A nanobody against a Vibrionaceae PRD domain-containing protein

How does a binder cover a hydrophobic patch that is bordered by charges? This mostly helical site, on a PRD domain-containing protein from Vibrionaceae, places leucines and a valine beside arginines and glutamates, which are costly to take out of water without a partner. All structures and outcomes here came from computation, and none from experiment.

The target sequence was: MQQRLALLTQAEVISQRAHDGCTNALALIDAELQLSHDNEQYQMAITHLARAADRVWQHEPVAEGLDQDVLEEVVTDADYPKVLDLHHQVLQAMGLIELPASEESFMIANIYSLFQLSLEEQQP

The starting nanobody was: QVQLVESGGGVVQPGRSLRLSCAASGFEGEILLMGWYRQAPGKQRELVARIFIFDSLTNYADSVKGRFTISRDNSKNTMYLQMNSLKPEDTAVYYCAAVELSRDDSLDFHWGQGTQVTVSS

This is the structural model for those sequences.
Amino acid sequence: MQQRLALLTQAEVISQRAHDGCTNALALIDAELQLSHDNEQYQMAITHLARAADRVWQHEPVAEGLDQDVLEEVVTDADYPKVLDLHHQVLQAMGLIELPASEESFMIANIYSLFQLSLEEQQP
Amino acid sequence: QVQLVESGGGVVQPGRSLRLSCAASGFEGEILLMGWYRQAPGKQRELVARIFIFDSLTNYADSVKGRFTISRDNSKNTMYLQMNSLKPEDTAVYYCAAVELSRDDSLDFHWGQGTQVTVSS
């Protein structure tokens, strides 16, 4: 994961600020979910987080947030309090103070998808 | 191997339009960025437009903002540059470019052969 973040930074796909924030966020997500860094869905989720942070800092947030039906599925899930708690910790670790609702909806869904992935990896 | 093949260059009068195409093939890794660069004689190669593949965000050089549009057709694996309101200052060789994160965790930079765009009165 750290090598991927370094290469994305070298290629200018993500900023150094996003790289450093995602390094801090990884420590939090690893502690909670214990996902493999070789998991492609996890790698993509972290890339999504880094790109979203850069959009916010560049004042270019996505215009439209997550579809309302998909968001409702997330917020009504029994695990949502845990998803939301981790999401807020990740925002703090990233240094994301002002976050448009459109971007926040996708970031919450991103964390939710990692919770679902973690549950699937625990299945016998 | 990634191959980038440009087409659509030519000679046009000022104020006219051209559309460049870049057909891309042979990807084995993750494509991070695609873009158009140009180089006029005696000048350094400069970024014209780029698209971040992950989120489709686009960047443009100030000299082309509002006149040029980069776009991508995923179904044909083709990138385009629509060039409107062309000026003599746009005369250059235009290069398609891509940045690939290869399966061995290295960055590979790919360039097309270039296509000449000449804007002359």

Residues are numbered sequentially along each chain, without an antibody scheme. In the binder's CDR1, Glu30 formed a salt bridge with target Arg4, while Leu32 and Leu33 met target Val13. CDR2 lay around target Arg51 and Arg55, and CDR3 rested on target Leu7. This design was the first running best.

The first trial, p.Leu33Met/p.Phe52Gln, was predicted to impair binding severely. Binder Leu33 and Phe52 had both rested against target Val13, with Phe52 also reaching target Arg51. The variant could not be placed reliably. A polar glutamine may have suited that surface poorly, but the methionine could also have been responsible.

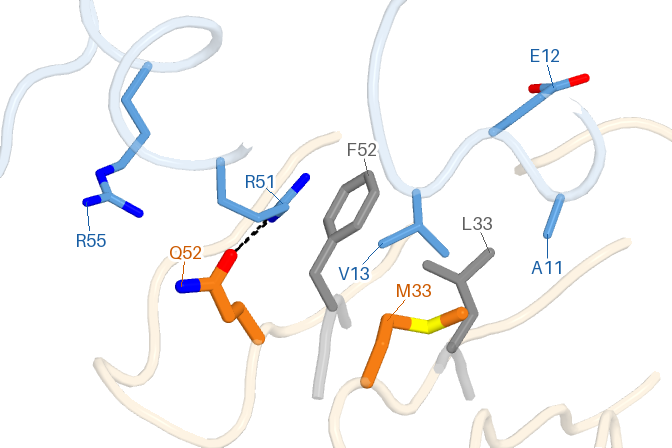
Binder p.Leu33Met/p.Phe52Gln near target Val13 and Arg51, with old side chains gray, new ones orange and target residues blue. Here and below, any dashes link polar atoms that lie close in one sampled model; some don't hold up in repeat predictions, and the text doesn't count them.

Next came p.Glu30Asp/p.Leu57Pro, predicted to be strongly deleterious. Binder Glu30 had paired with target Arg4, and binder Leu57 had touched target Glu60. No dependable binding geometry emerged. Aspartate keeps the charge but shortens its reach, and proline constrains the backbone, so either was a plausible cause.

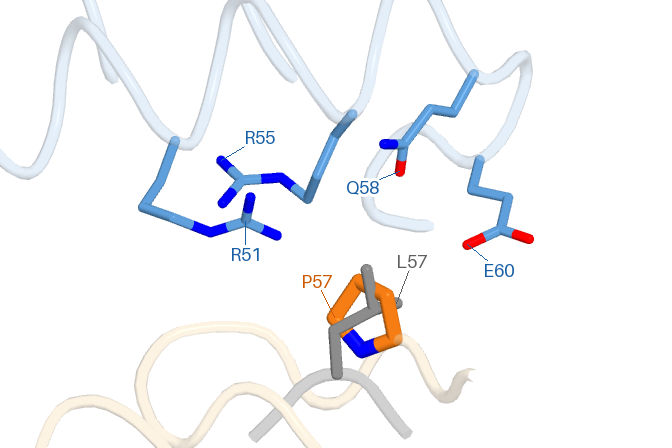
Binder p.Leu57Pro beside target Arg55, Gln58 and Glu60.

For p.Leu32Tyr/p.Leu107Asp, the prediction was greatly impaired binding. Binder Leu32 had covered target Leu8 and Val13, and binder Leu107 had covered target Leu7, Gln10 and Ala11. The variant's placement was uncertain, but a bulkier ring or a carboxylate may have fitted badly on these largely nonpolar surfaces.

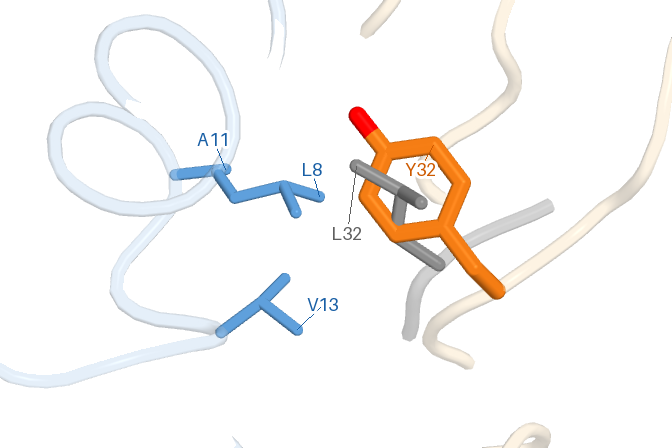
Binder p.Leu32Tyr, laid onto the earlier design's pose, near target Leu8 and Val13.

The substitutions p.Leu33Ile/p.Leu57His were predicted to improve binding greatly, and gave the new running best. Binder Ile33 still met target Val13. Where the leucine had merely leaned on target Glu60, binder His57 added a hydrogen bond to it and also lay against target Arg55. Elsewhere, binder Phe54 lost target Arg51, and binder Leu101 lost target Leu7. A polar ring probably suited this charged edge better than leucine, although its effect was not separated from that of the isoleucine.

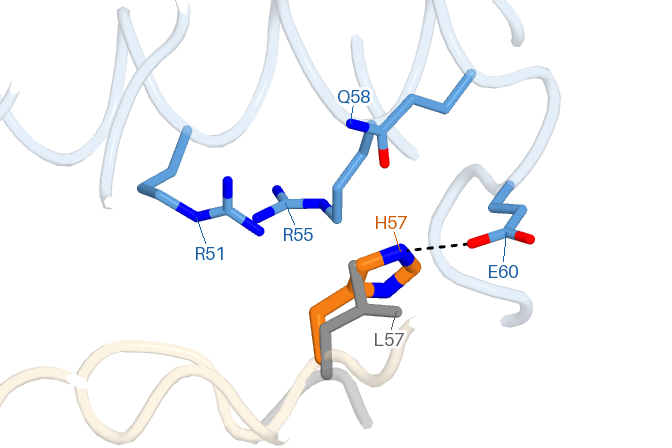
Binder p.Leu57His beside target Arg55 and Glu60.

On that background, p.Ile31Val/p.Phe52Ile was predicted to be beneficial and was carried forward. Binder position 31 made no lasting target contact before or after. Binder Ile52 kept target Arg51 but, in this model, left target Val13. Meanwhile binder Arg50 traded a salt bridge with target Glu12 for a hydrogen bond to its backbone, binder Leu101 regained target Leu7, and binder His57 parted from target Arg55. These mixed changes offered no clear explanation for the gain.

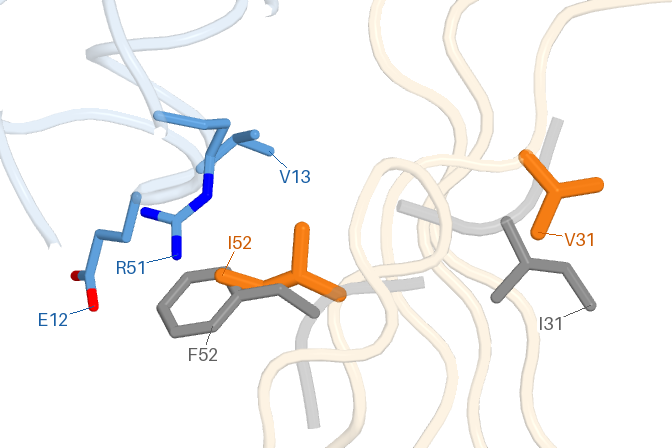
Binder p.Ile31Val/p.Phe52Ile with target Glu12, Val13 and Arg51.

With p.Asp55Leu/p.His57Asn, binding was predicted to be badly impaired. Binder Asp55 had formed salt bridges with target Arg51 and Arg55, and binder His57 had hydrogen-bonded to target Glu60. The variant found no trustworthy orientation. Leucine cannot balance the arginines' charge, a likely cost, though the shorter asparagine may have contributed.

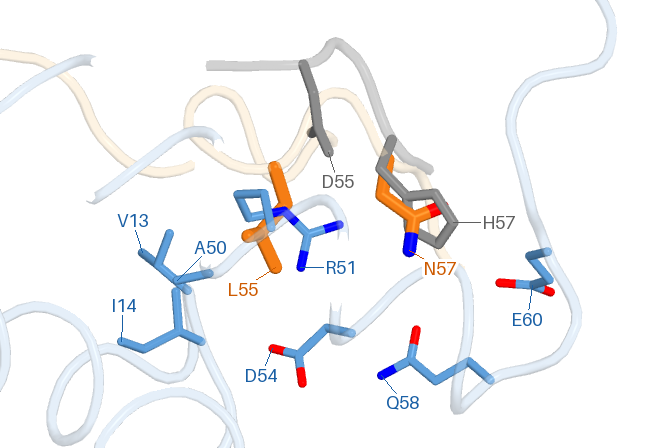
Binder p.Asp55Leu/p.His57Asn, overlaid on the earlier design's pose, near target Arg51 and Glu60.

In CDR3, p.Asp105Trp/p.Leu107Tyr was predicted to be highly deleterious. Binder Asp105 had touched target Gln3, and the tryptophan spread further, onto target Arg4 and Leu7. Binder Tyr107 kept target Gln10 and Ala11 but lost the leucine's contact with target Leu7. The large rings may have disturbed a close fit along this helix.

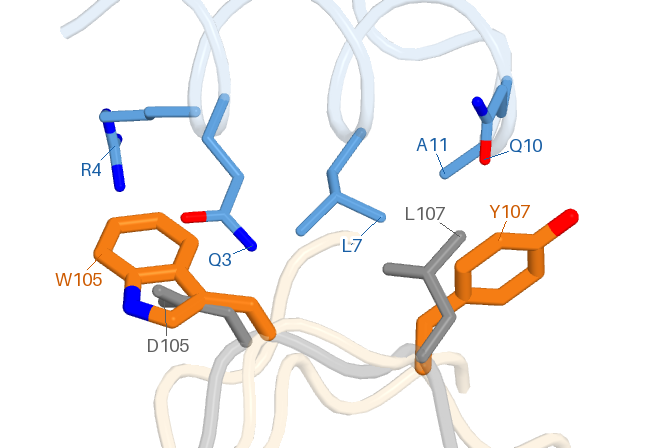
Binder p.Asp105Trp/p.Leu107Tyr along target Gln3, Arg4, Leu7, Gln10 and Ala11.

The trial of p.Arg50His/p.Leu107Phe was predicted to impair binding sharply. Binder His50 lost the arginine's hydrogen bond to the backbone of target Glu12 and found no steady replacement. Binder Phe107 met the same target residues as the leucine, while binder Asp105 slipped off target Gln3. The missing hydrogen bond was one suspect, and the shape of the aromatic ring another.

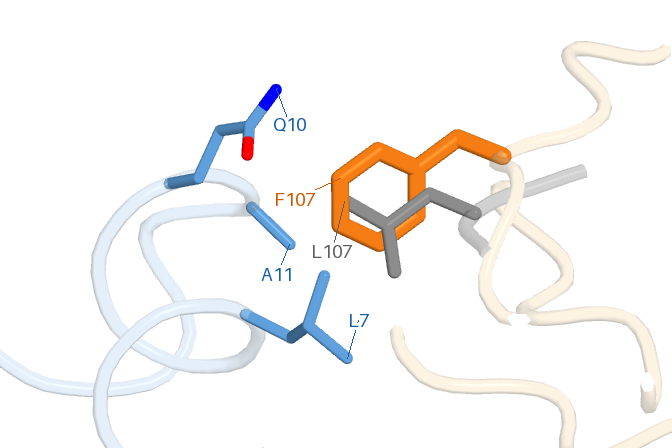
Binder p.Leu107Phe against target Leu7, Gln10 and Ala11.

Then p.Glu30Met/p.Ile52Glu was predicted to be strongly deleterious. Binder Glu52 formed salt bridges with target Arg51 and Arg55, but the whole nanobody shifted. Binder position 30 gave up target Arg4 for target Gln43 and Met44. Binder Leu32 moved from target Leu8 and Val13 to Thr47, binder Ile33 also left Val13, and binder Arg50 came near the like charge of target Arg51. The new ion pairs apparently could not pay for the abandoned hydrophobic patch.

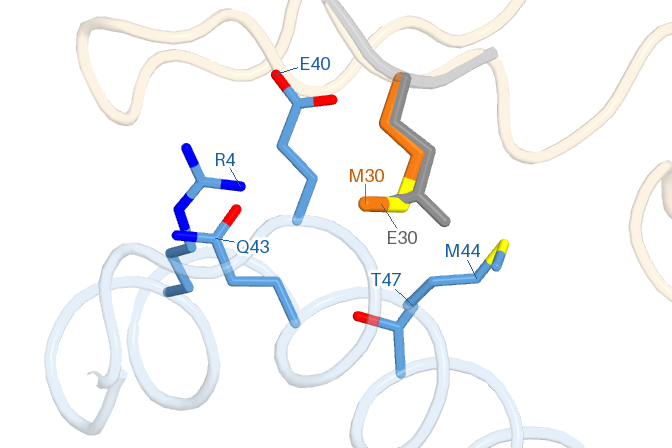
Binder p.Glu30Met, with the old binder laid onto the new pose, and target Arg4, Gln43 and Met44.

The pair p.Phe54Val/p.Phe109Tyr was predicted to improve binding, and this variant became the running best. Binder Val54 kept target Thr47 and His48 while exchanging target Met44 for Arg51. Binder Tyr109 grazed target Gln10 and Ala11, where the phenylalanine had made no stable contact. A compact valine may have let CDR2 settle closer to the arginine, but either substitution could have supplied the gain.

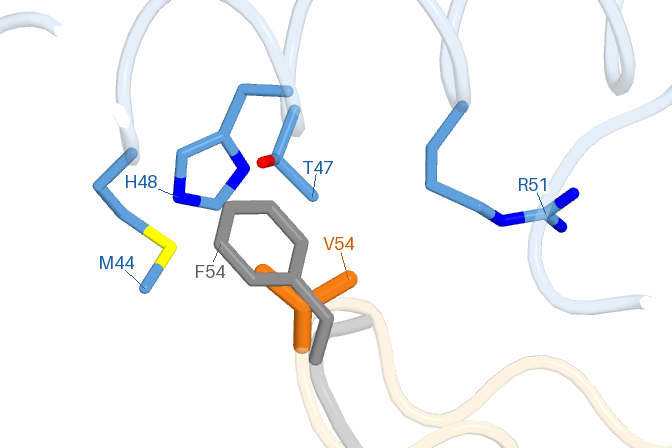
Binder p.Phe54Val among target Met44, Thr47, His48 and Arg51.

From there, p.Ile33Val/p.Asp55Gln brought a large predicted impairment of binding. The shorter binder Val33 only brushed target Ala11 and Val13. Binder Gln55 hydrogen-bonded to target His48 and Arg55, but the aspartate's salt bridges were gone, and binder His57 no longer nestled against target Glu60. Neutral hydrogen bonds may have been a poor exchange for charge pairing, with looser hydrophobic contact a further possible cost.

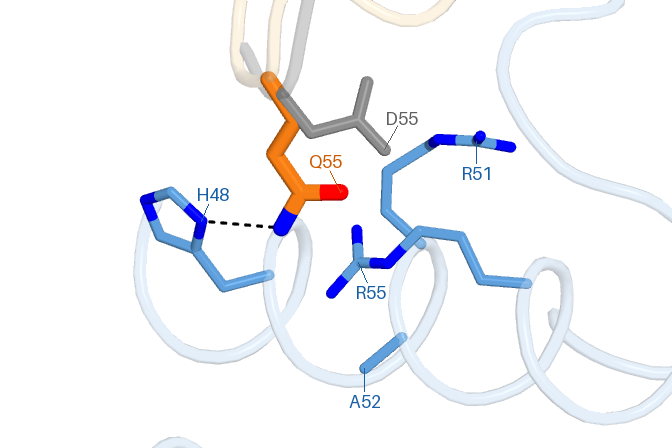
Binder p.Asp55Gln beside target His48, Arg51 and Arg55.

The combination p.Val54Ser/p.Asp105Leu was predicted to be neutral and was not kept. Binder Ser54 only skimmed target Met44, Thr47, His48 and Arg51, while binder Leu105 touched target Gln3 as the aspartate had. Both positions seemed tolerant, unless opposing effects cancelled.

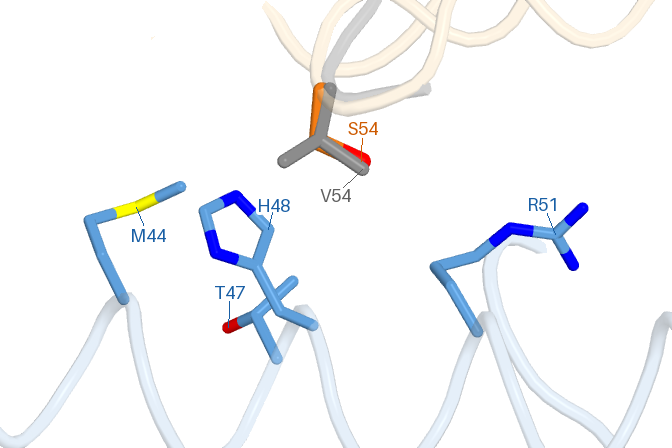
Binder p.Val54Ser facing target Met44, Thr47, His48 and Arg51.

For p.Val99Ala/p.Tyr109Val, the predicted effect was deleterious. Binder Val99 had lightly touched target Ala11, and binder Tyr109 target Gln10 and Ala11. Neither smaller replacement stayed in contact, and binder Leu107 lost target Leu7. These peripheral residues may have helped hold CDR3 in position.

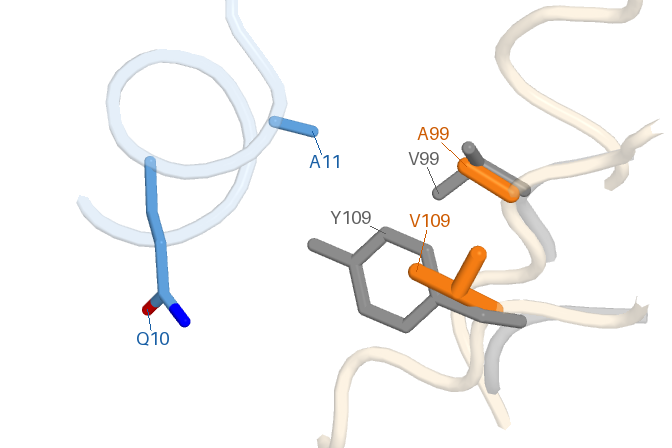
Binder p.Val99Ala/p.Tyr109Val near target Gln10 and Ala11.

In CDR2, p.Ile52Met/p.Asp55Gln was predicted to impair binding severely. In the running best, binder Ile52 lay against target Val13 and Arg51, beside the salt bridges of binder Asp55. The variant could not be positioned with confidence. Loss of the negative charge was again a likely cause, though it again came with another substitution.

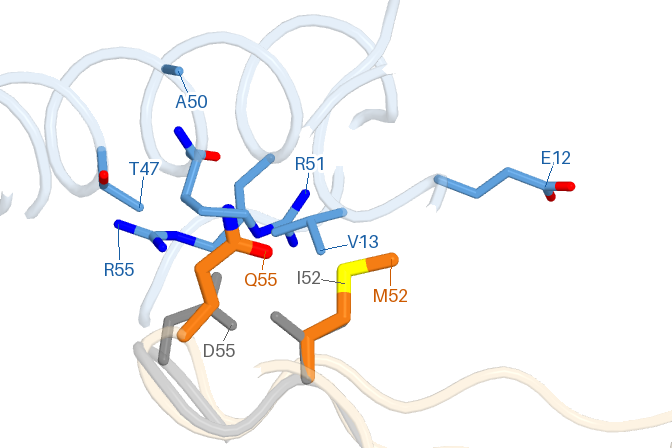
Binder p.Ile52Met/p.Asp55Gln, superimposed on the earlier design's pose, with target Val13, Arg51 and Arg55.

The substitutions p.Glu30Trp/p.Val54His were predicted to be deleterious. Binder Trp30 lost the salt bridge to target Arg4 and made no persistent contact. Binder His54 kept the valine's partners and added target Met44, and binder His57 gained a hydrogen bond to target Gln58. The lost ion pair may have outweighed those additions.

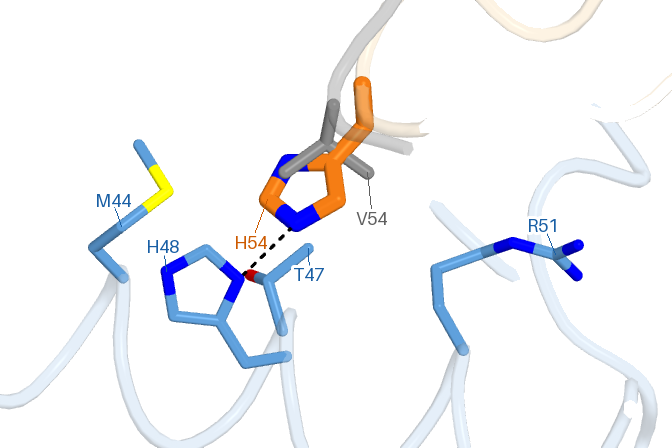
Binder p.Val54His among target Met44, Thr47, His48 and Arg51.

The best design overall therefore carried p.Ile31Val/p.Leu33Ile/p.Phe52Ile/p.Phe54Val/p.Leu57His/p.Phe109Tyr. Together these were predicted to improve binding greatly over the start, with a confidently modelled interface.

Its sequence was: QVQLVESGGGVVQPGRSLRLSCAASGFEGEVLIMGWYRQAPGKQRELVARIIIVDSHTNYADSVKGRFTISRDNSKNTMYLQMNSLKPEDTAVYYCAAVELSRDDSLDYHWGQGTQVTVSS

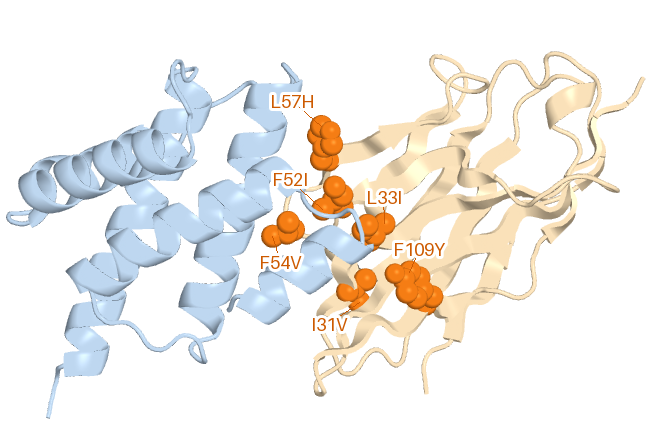
The whole final complex, with the target pale blue, the binder pale orange and side chains that differ from the start as orange spheres.

So what did this target want? Substitutions always came in pairs, so each positional preference remains an inference. The predictions favored aliphatic side chains over the hydrophobic patch: binder Leu32, Ile33 and Ile52 around target Val13, and binder Leu101 and Leu107 on target Leu7. At the rim they favored matched polar partners: binder Glu30 for target Arg4, binder Asp55 for target Arg51 and Arg55, binder His57 for target Glu60, and binder Arg50 for the backbone of target Glu12. Binder position 54 needed no large ring. In the binder, the predictions disfavored neutralizing Asp55, replacing Glu30, putting aromatic rings at 32 or 107, shrinking 99 and 109 together, and gaining salt bridges at the price of uncovering the hydrophobic patch.